Designing a Minibinder for a Bacterial Dinitrogenase Iron-Molybdenum Cofactor Biosynthesis Domain-Containing Protein

Target sequence: MILIPVELDEKTIAKGFRKAPMFVFIDPDTGIVVQENHFKKDKSALFFENFQKYDVDTLYVKGLGYKTYLKLQELGIKVSLIPEDVEFYTYIDPNELILLTDDNAEIYCTMGHHNKEDK

Starting binder, 80 residues: PRPLTAEDLRENPELLTPIYVLLPNIPPDSPEFEARARRIAETQLRRAGRLSPEAVDLVVRQAREDLRAFAARRAARRAQ

Structure prediction before any mutation:
């Protein structure tokens, strides 16, 4: 199941992950399901305790903090970065995403110095 | 409800998005793409209460056209 964080309009890709107001889930059996992120105000440990209840294997995001990436890696969740010029999740081209790996994640997760620990 | 149109898909692009993200790297002109894209379209259209053979055909056709456009954009960028 793929997760994409989005804004309240349920269309615009959120700038980060944990504090995004909405989540879009994409799965072959259910299609698209949009839900409120009920954990957006939780501290990291509580957020991930609840987040594990989702059956997510893949996350597409515009950005996230490096500590958040490491936690997702522990959970076995693949993370790919969405290009900045893609505004709506409905326009994502999966072949233009950047898969985060141990070799590149620290660099990509720190490129947005504005709020790197808050994503 | 009236038949789905191309305008309806422009207003409801979420009917197309699962095909883009769940079927990466499958050639859009292939029989495999056709078979798998139809099943995904049926799921989305059933949930929306709009399932019909004509609606499935429209969704799959539009998704194939969009994926060709994505590939053309990628090819144009590589030519730079």

The target site combines a hydrophobic patch on the strands (I2, I26, I32, Y60), a turn from D27 to G31, and a partly helical stretch from Y89 to E96. Binder helix 2 covers the patch and reaches target Y89 and T90, helix 3 meets the turn, and helix 4 faces the target's acidic D93 and E96.

Every structure and binding effect described here is computed, not measured. Each candidate is compared with the template, the best design so far, from which it is made. Substitutions are always in the binder.

1. T43L replaces a helix 3 threonine that rests against target T30. Predicted affinity is essentially unchanged, and the template keeps threonine. Leucine reaches target D29 as well as T30, but the added contact brings no evident benefit.

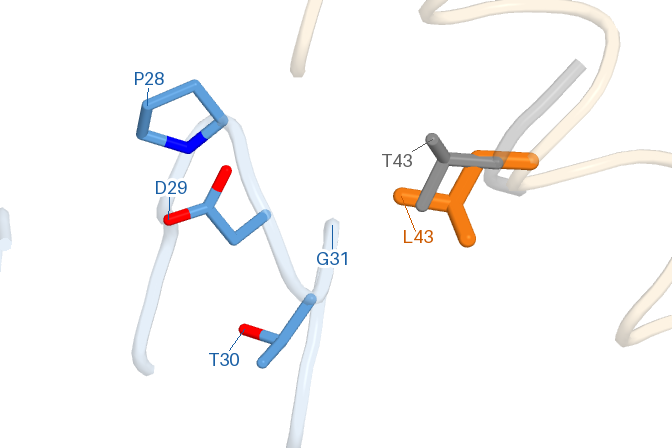
T43L, with the old side chain gray, the new one orange, and target P28 to G31 blue. These views use one predicted model apiece and draw its polar contacts as dashes; some don't hold up in repeat predictions, and the text doesn't count them.

2. T43Q exchanges the same threonine, beside target T30, for glutamine. Predicted affinity falls, and the substitution is dropped. The complex cannot be modelled reliably, so contacts offer no explanation.

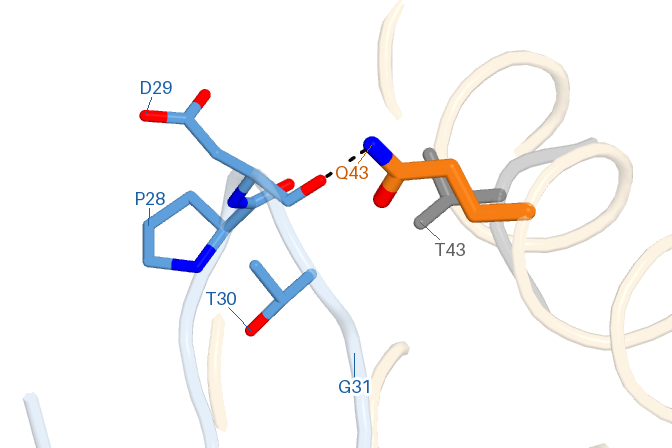
T43Q beside target P28, D29, T30 and G31.

3. P18A removes a helix 2 proline lying against target I26 and I32. This is predicted to strengthen binding, and the candidate becomes the template. Alanine retains only the contact with I32, which binder T17 now also touches. A smaller, helix-friendly residue may let the helix settle better against the strands.

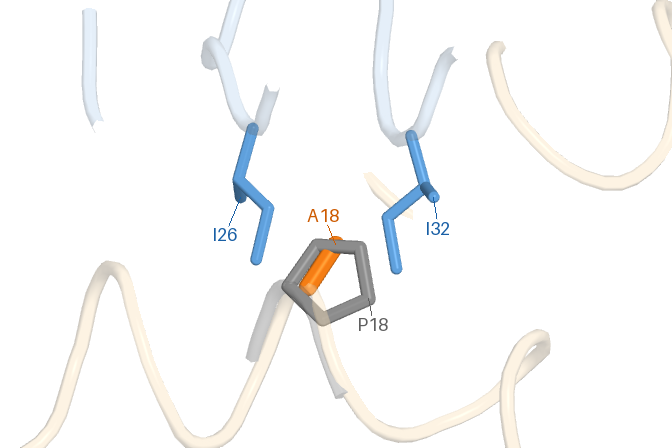
P18A with target I26 and I32.

4. F70R puts arginine in place of a helix 4 phenylalanine that grazes target D93. Predicted affinity rises sharply, and the substitution is carried forward. Arginine makes fuller contact with D93, while binder N25 gains a hydrogen bond to target N95. A positive charge probably suits this acidic edge better than an aromatic ring does.

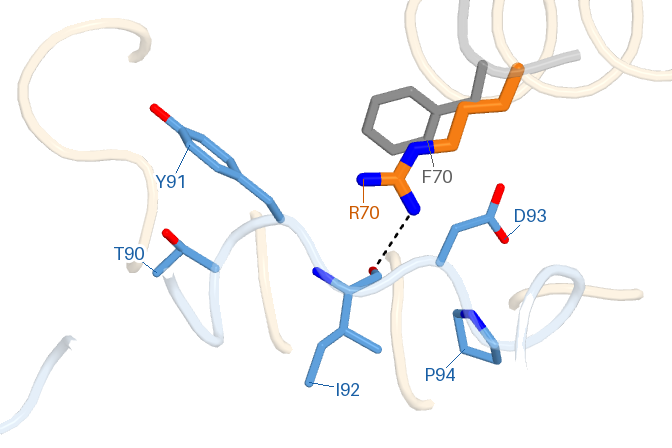
F70R alongside target T90 to P94.

5. V21N changes a helix 2 valine that contacts target I2 and I26. Predicted affinity decreases steeply, so valine stays. Asparagine touches target I26 and P94, and binder N25 loses its hydrogen bond to target N95. The likely cost is placing a polar amide among hydrophobic side chains that cannot replace its bonds to water.

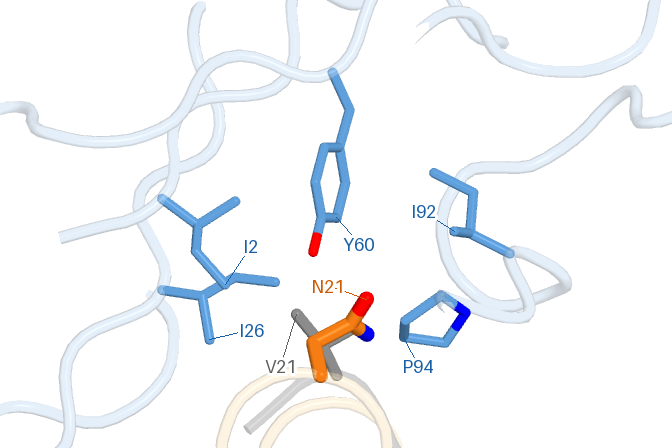
V21N among target I2, I26, Y60, I92 and P94.

6. T43Y installs tyrosine where threonine meets target T30. It is predicted to weaken binding greatly and is discarded. Tyrosine still touches T30, but binder Q44 loses its packing against target I32, and binder N25 its bond to target N95. The bulky ring may shift the binder on the site.

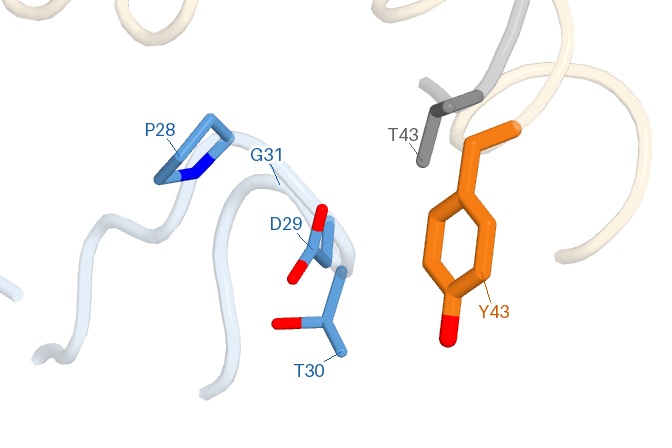
T43Y next to target P28 to G31.

7. P13N replaces the helix 2 proline that sits against target T90. Predicted affinity falls a long way, and proline remains. No dependable bound arrangement emerges, leaving the structural cause unknown.

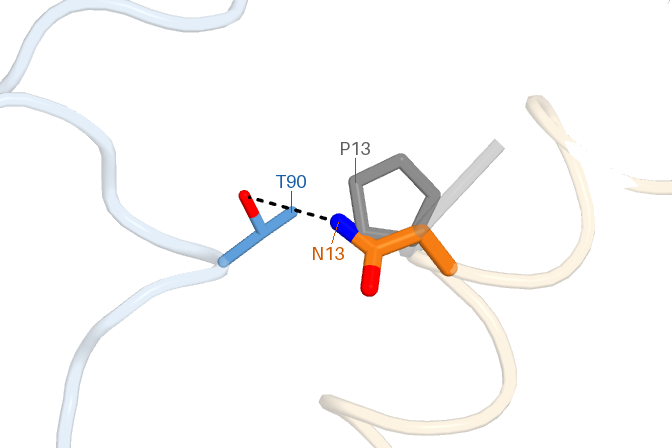
P13N with target T90.

8. E14D shortens a helix 2 glutamate that lightly brushes target I32, Y89 and T90. The result is a large decrease in predicted affinity, and the template stands. Aspartate forms a hydrogen bond to target Y89, but binder L22 loses contact with target D27, and binder R70 with target D93. The new bond may come at the expense of the wider fit.

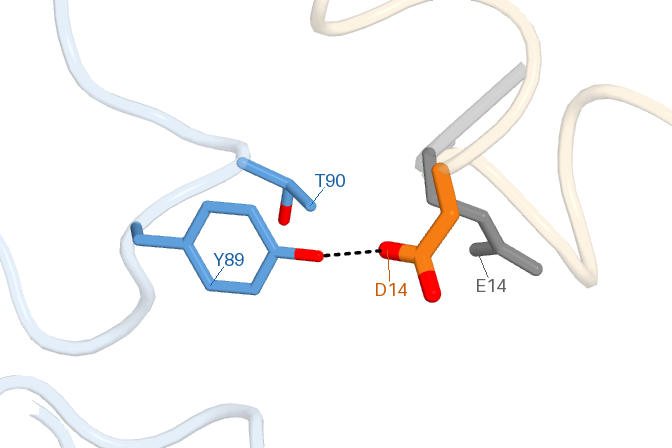
E14D near target Y89 and T90.

9. L22K puts lysine where a helix 2 leucine nestles against target I26, D27 and P28. This is predicted to diminish binding severely and is not kept. The binder's placement is too uncertain to read contacts from, though a charge plausibly fits poorly against this partly nonpolar surface.

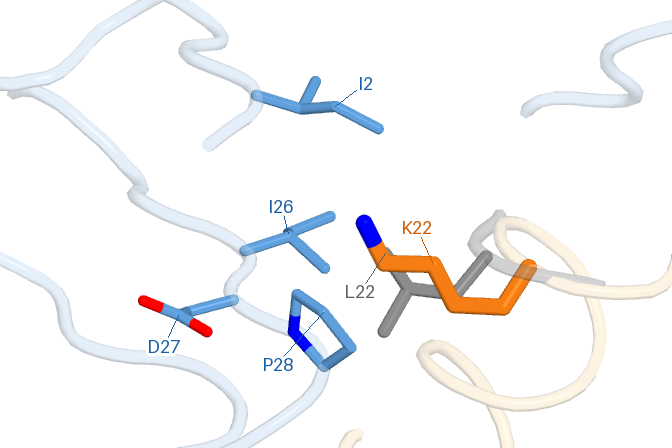
L22K with target I2, I26, D27 and P28.

10. R70V trades the arginine against target D93 for valine. Predicted affinity decreases, so arginine is retained. Valine hardly reaches D93. Like phenylalanine it is nonpolar, which supports the inference that this position benefits from a long, positive side chain.

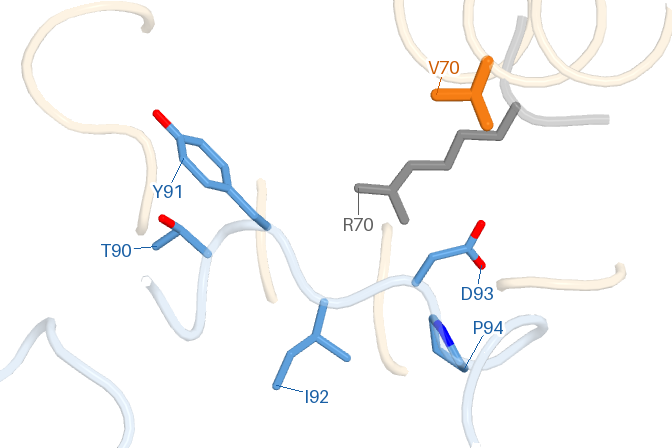
R70V alongside target T90 to P94.

11. T43V swaps the hydroxyl of the threonine beside target T30 for a methyl group. Predicted affinity increases, and valine joins A18 and R70 in the template. It touches target D29 and T30, as leucine did on an earlier template, so those contacts alone do not explain the gain. Taken with glutamine and tyrosine, the results suggest a preference for a compact, beta-branched, nonpolar residue.

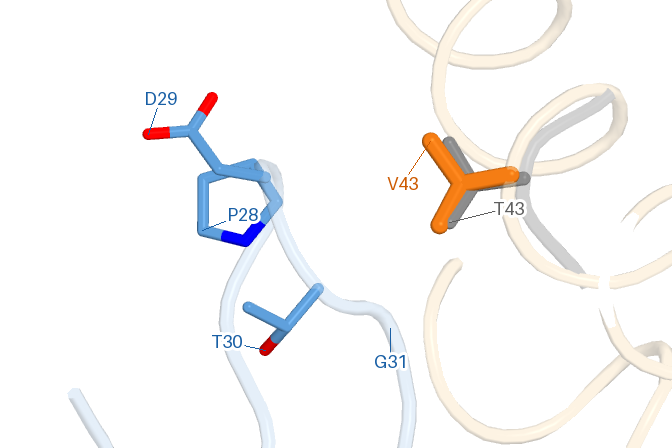
T43V beside target P28, D29, T30 and G31.

12. V21F enlarges the valine that, in this template, contacts target I26. The substitution is predicted to weaken binding and is set aside. Phenylalanine spreads across target I2, I4, I26, Y60, I92 and P94, while binder R74 gains contact with target E96. However, binder N25 loses its bond to target N95, and binder V43 leaves target D29. The ring may fill the patch at the cost of displacing other parts of the binder.

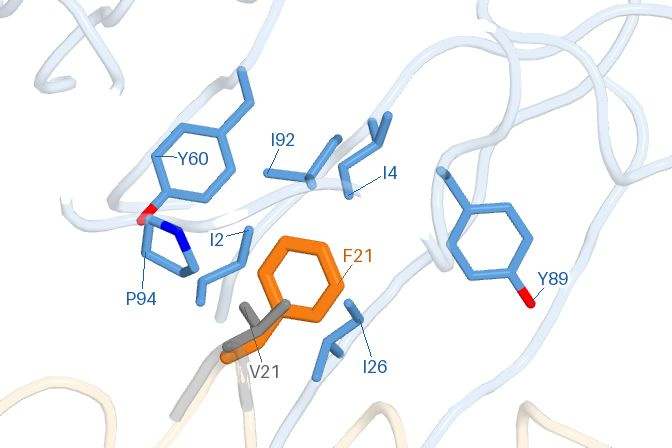
V21F among target I2, I4, I26, Y60, Y89, I92 and P94.

13. N25L replaces the loop asparagine that hydrogen-bonds to target N95. Predicted affinity falls, and asparagine stays. Leucine only skims N95, although binder R74 picks up target E96. A hydrocarbon side chain cannot make the hydrogen bond, which probably accounts for the loss.

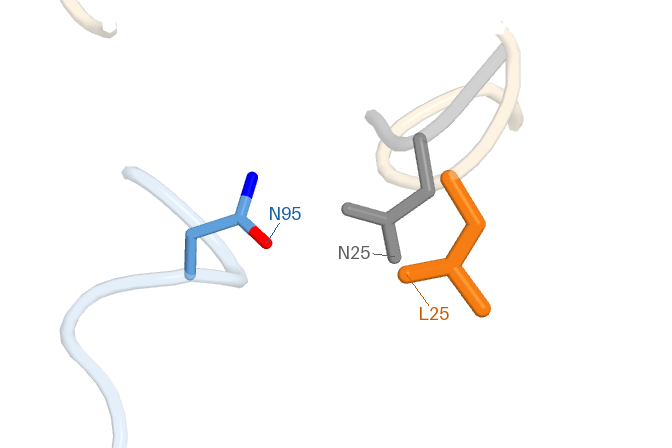
N25L with target N95.

14. L22M substitutes methionine for the leucine against target I26, D27 and P28. Predicted affinity decreases sharply, leaving the template as it is. Methionine contacts target I2, I26 and P28 but not D27. Binder R74 gains target E96, while binder N25 loses its bond to target N95. Since lysine is also unbranched, leucine's shape may matter as well as its hydrophobicity.

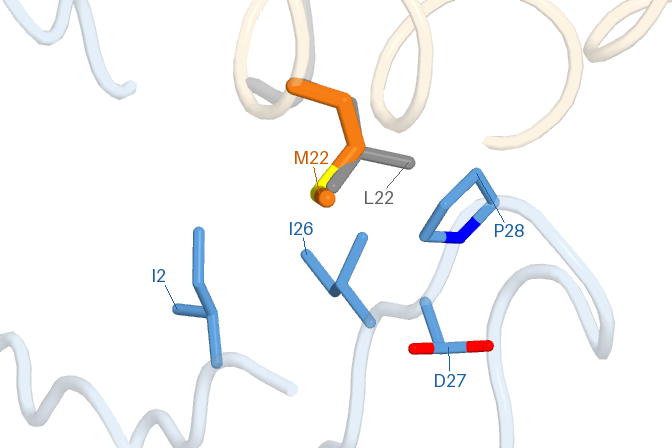
L22M with target I2, I26, D27 and P28.

15. P13A changes the proline against target T90 to alanine. It is predicted to diminish binding greatly and is rejected. Alanine still meets T90, but binder N25 loses its bond to target N95, and binder R70 its contact with target D93. With asparagine also costly here, proline's backbone constraint may help position helix 2.

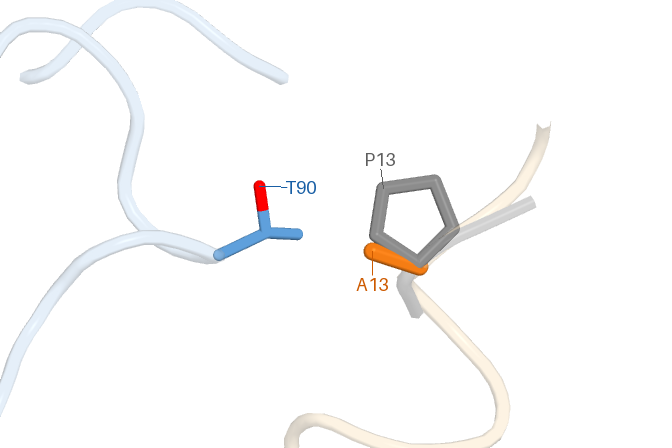
P13A beside target T90.

16. R74N replaces a helix 4 arginine that forms a salt bridge with target D93 and touches target N95. Predicted affinity holds about level, and R74 is kept. Asparagine makes only glancing contact with D93. Binder R70 gains a salt bridge to that aspartate while giving up a hydrogen bond to the backbone of target I92, so one arginine may be covering for the other.

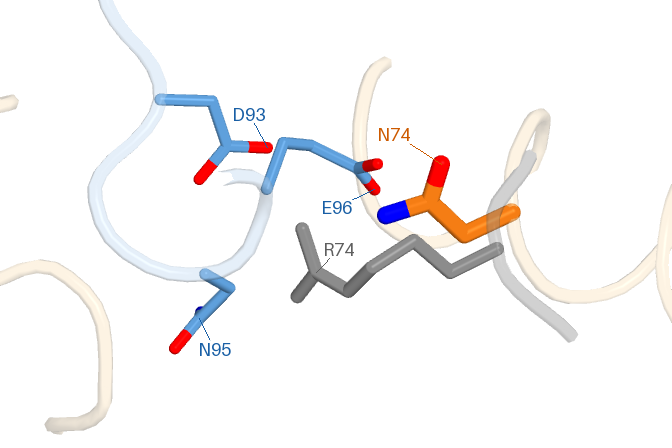
R74N near target D93, N95 and E96.

17. R47K alters a helix 3 arginine in marginal contact with target T30, I32 and V33. The change is predicted to boost binding and enters the template. Lysine donates hydrogen bonds to the backbone of target T30 and I32. The charge is the same, so its compact amino group probably fits these carbonyls better than arginine's broad guanidinium.

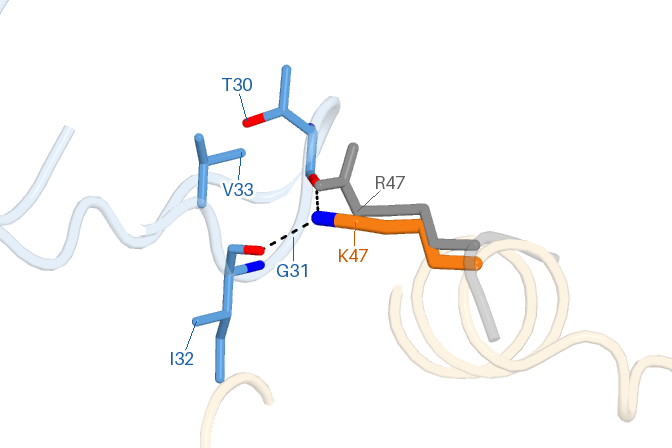
R47K with target T30, G31, I32 and V33.

18. A18L enlarges the alanine against target I32. Predicted affinity falls steeply, and alanine is retained. Leucine touches target G31 and I32, and binder K47 gains a hydrogen bond to the backbone of target D29. Meanwhile binder L22, V43 and Q44 lose contact with target D27, T30 and G31, respectively. The extra bulk seems to wedge the binder away from the turn.

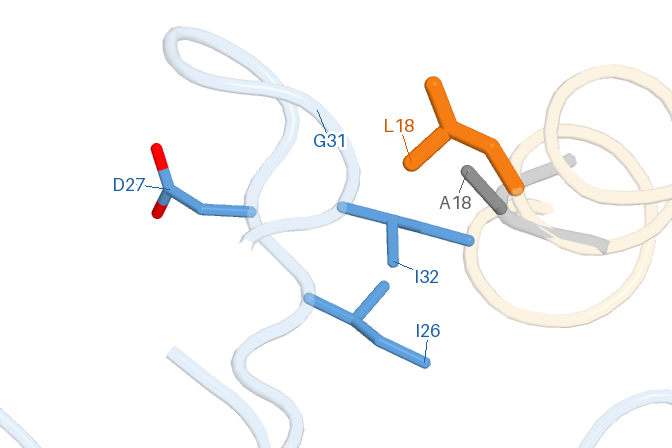
A18L among target I26, D27, G31 and I32.

19. V21L lengthens the valine that meets target I2 and I26. Predicted affinity shows no clear change, and valine remains. Leucine keeps I26 and exchanges I2 for target I92 and P94, apparently an even trade between nonpolar contacts.

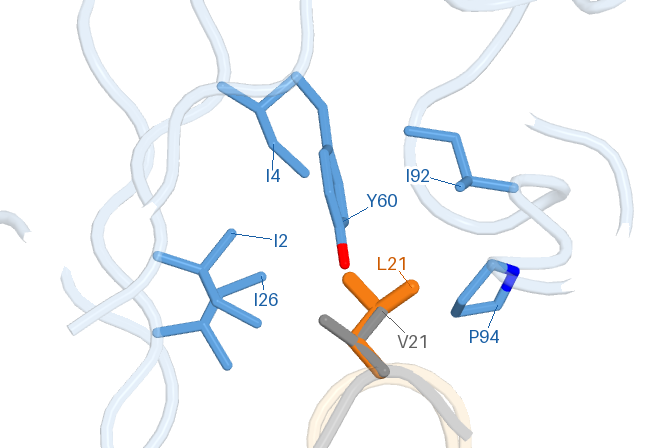
V21L among target I2, I4, I26, Y60, I92 and P94.

The best design is candidate 17, carrying P18A/T43V/R47K/F70R. Its predicted affinity is far above that of the starting binder, and its interface is modelled with confidence.

Final sequence: PRPLTAEDLRENPELLTAIYVLLPNIPPDSPEFEARARRIAEVQLRKAGRLSPEAVDLVVRQAREDLRARAARRAARRAQ

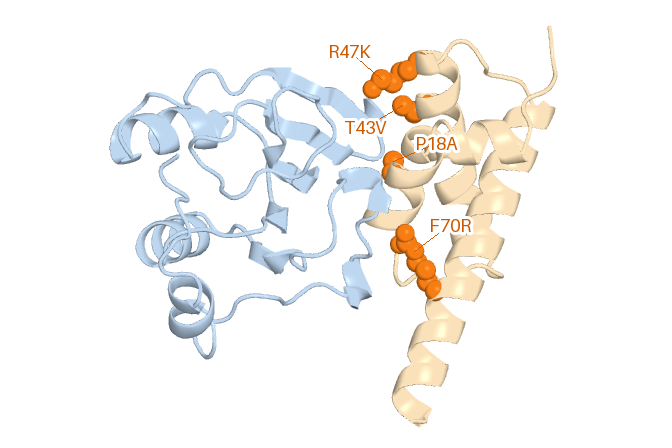
The final complex, with the target pale blue, the binder pale orange, and side chains that differ from the start as orange spheres.

Against this target, the predictions favor a closely fitted, largely nonpolar face on binder helix 2. That means proline at 13 against target T90, a small residue at 18 against target I32, valine or leucine at 21 over target I26, and leucine at 22 against target I26 to P28. Glutamate is preferred to aspartate at 14. On helix 3, a compact valine at 43 suits target D29 and T30.

Around this core, the predictions favor polar side chains: asparagine at 25 to bond with target N95, lysine at 47 for the backbone of target T30 and I32, and arginine at 70, which in the final model pairs with target D93 and bonds to the backbone of target I92. Binder R74 appears replaceable by asparagine when R70 is present. Binder T17, P24, R39, I40, Q44 and R77 also contact the target, but their individual contributions are untested.

The changes to avoid, on these predictions, are bulk at binder position 18, an amide or aromatic ring at 21 or 43, long unbranched chains at 22, nonpolar residues at 25 or 70, and loss of the proline at 13. A new local contact often fails to raise predicted affinity when contacts elsewhere are lost with it.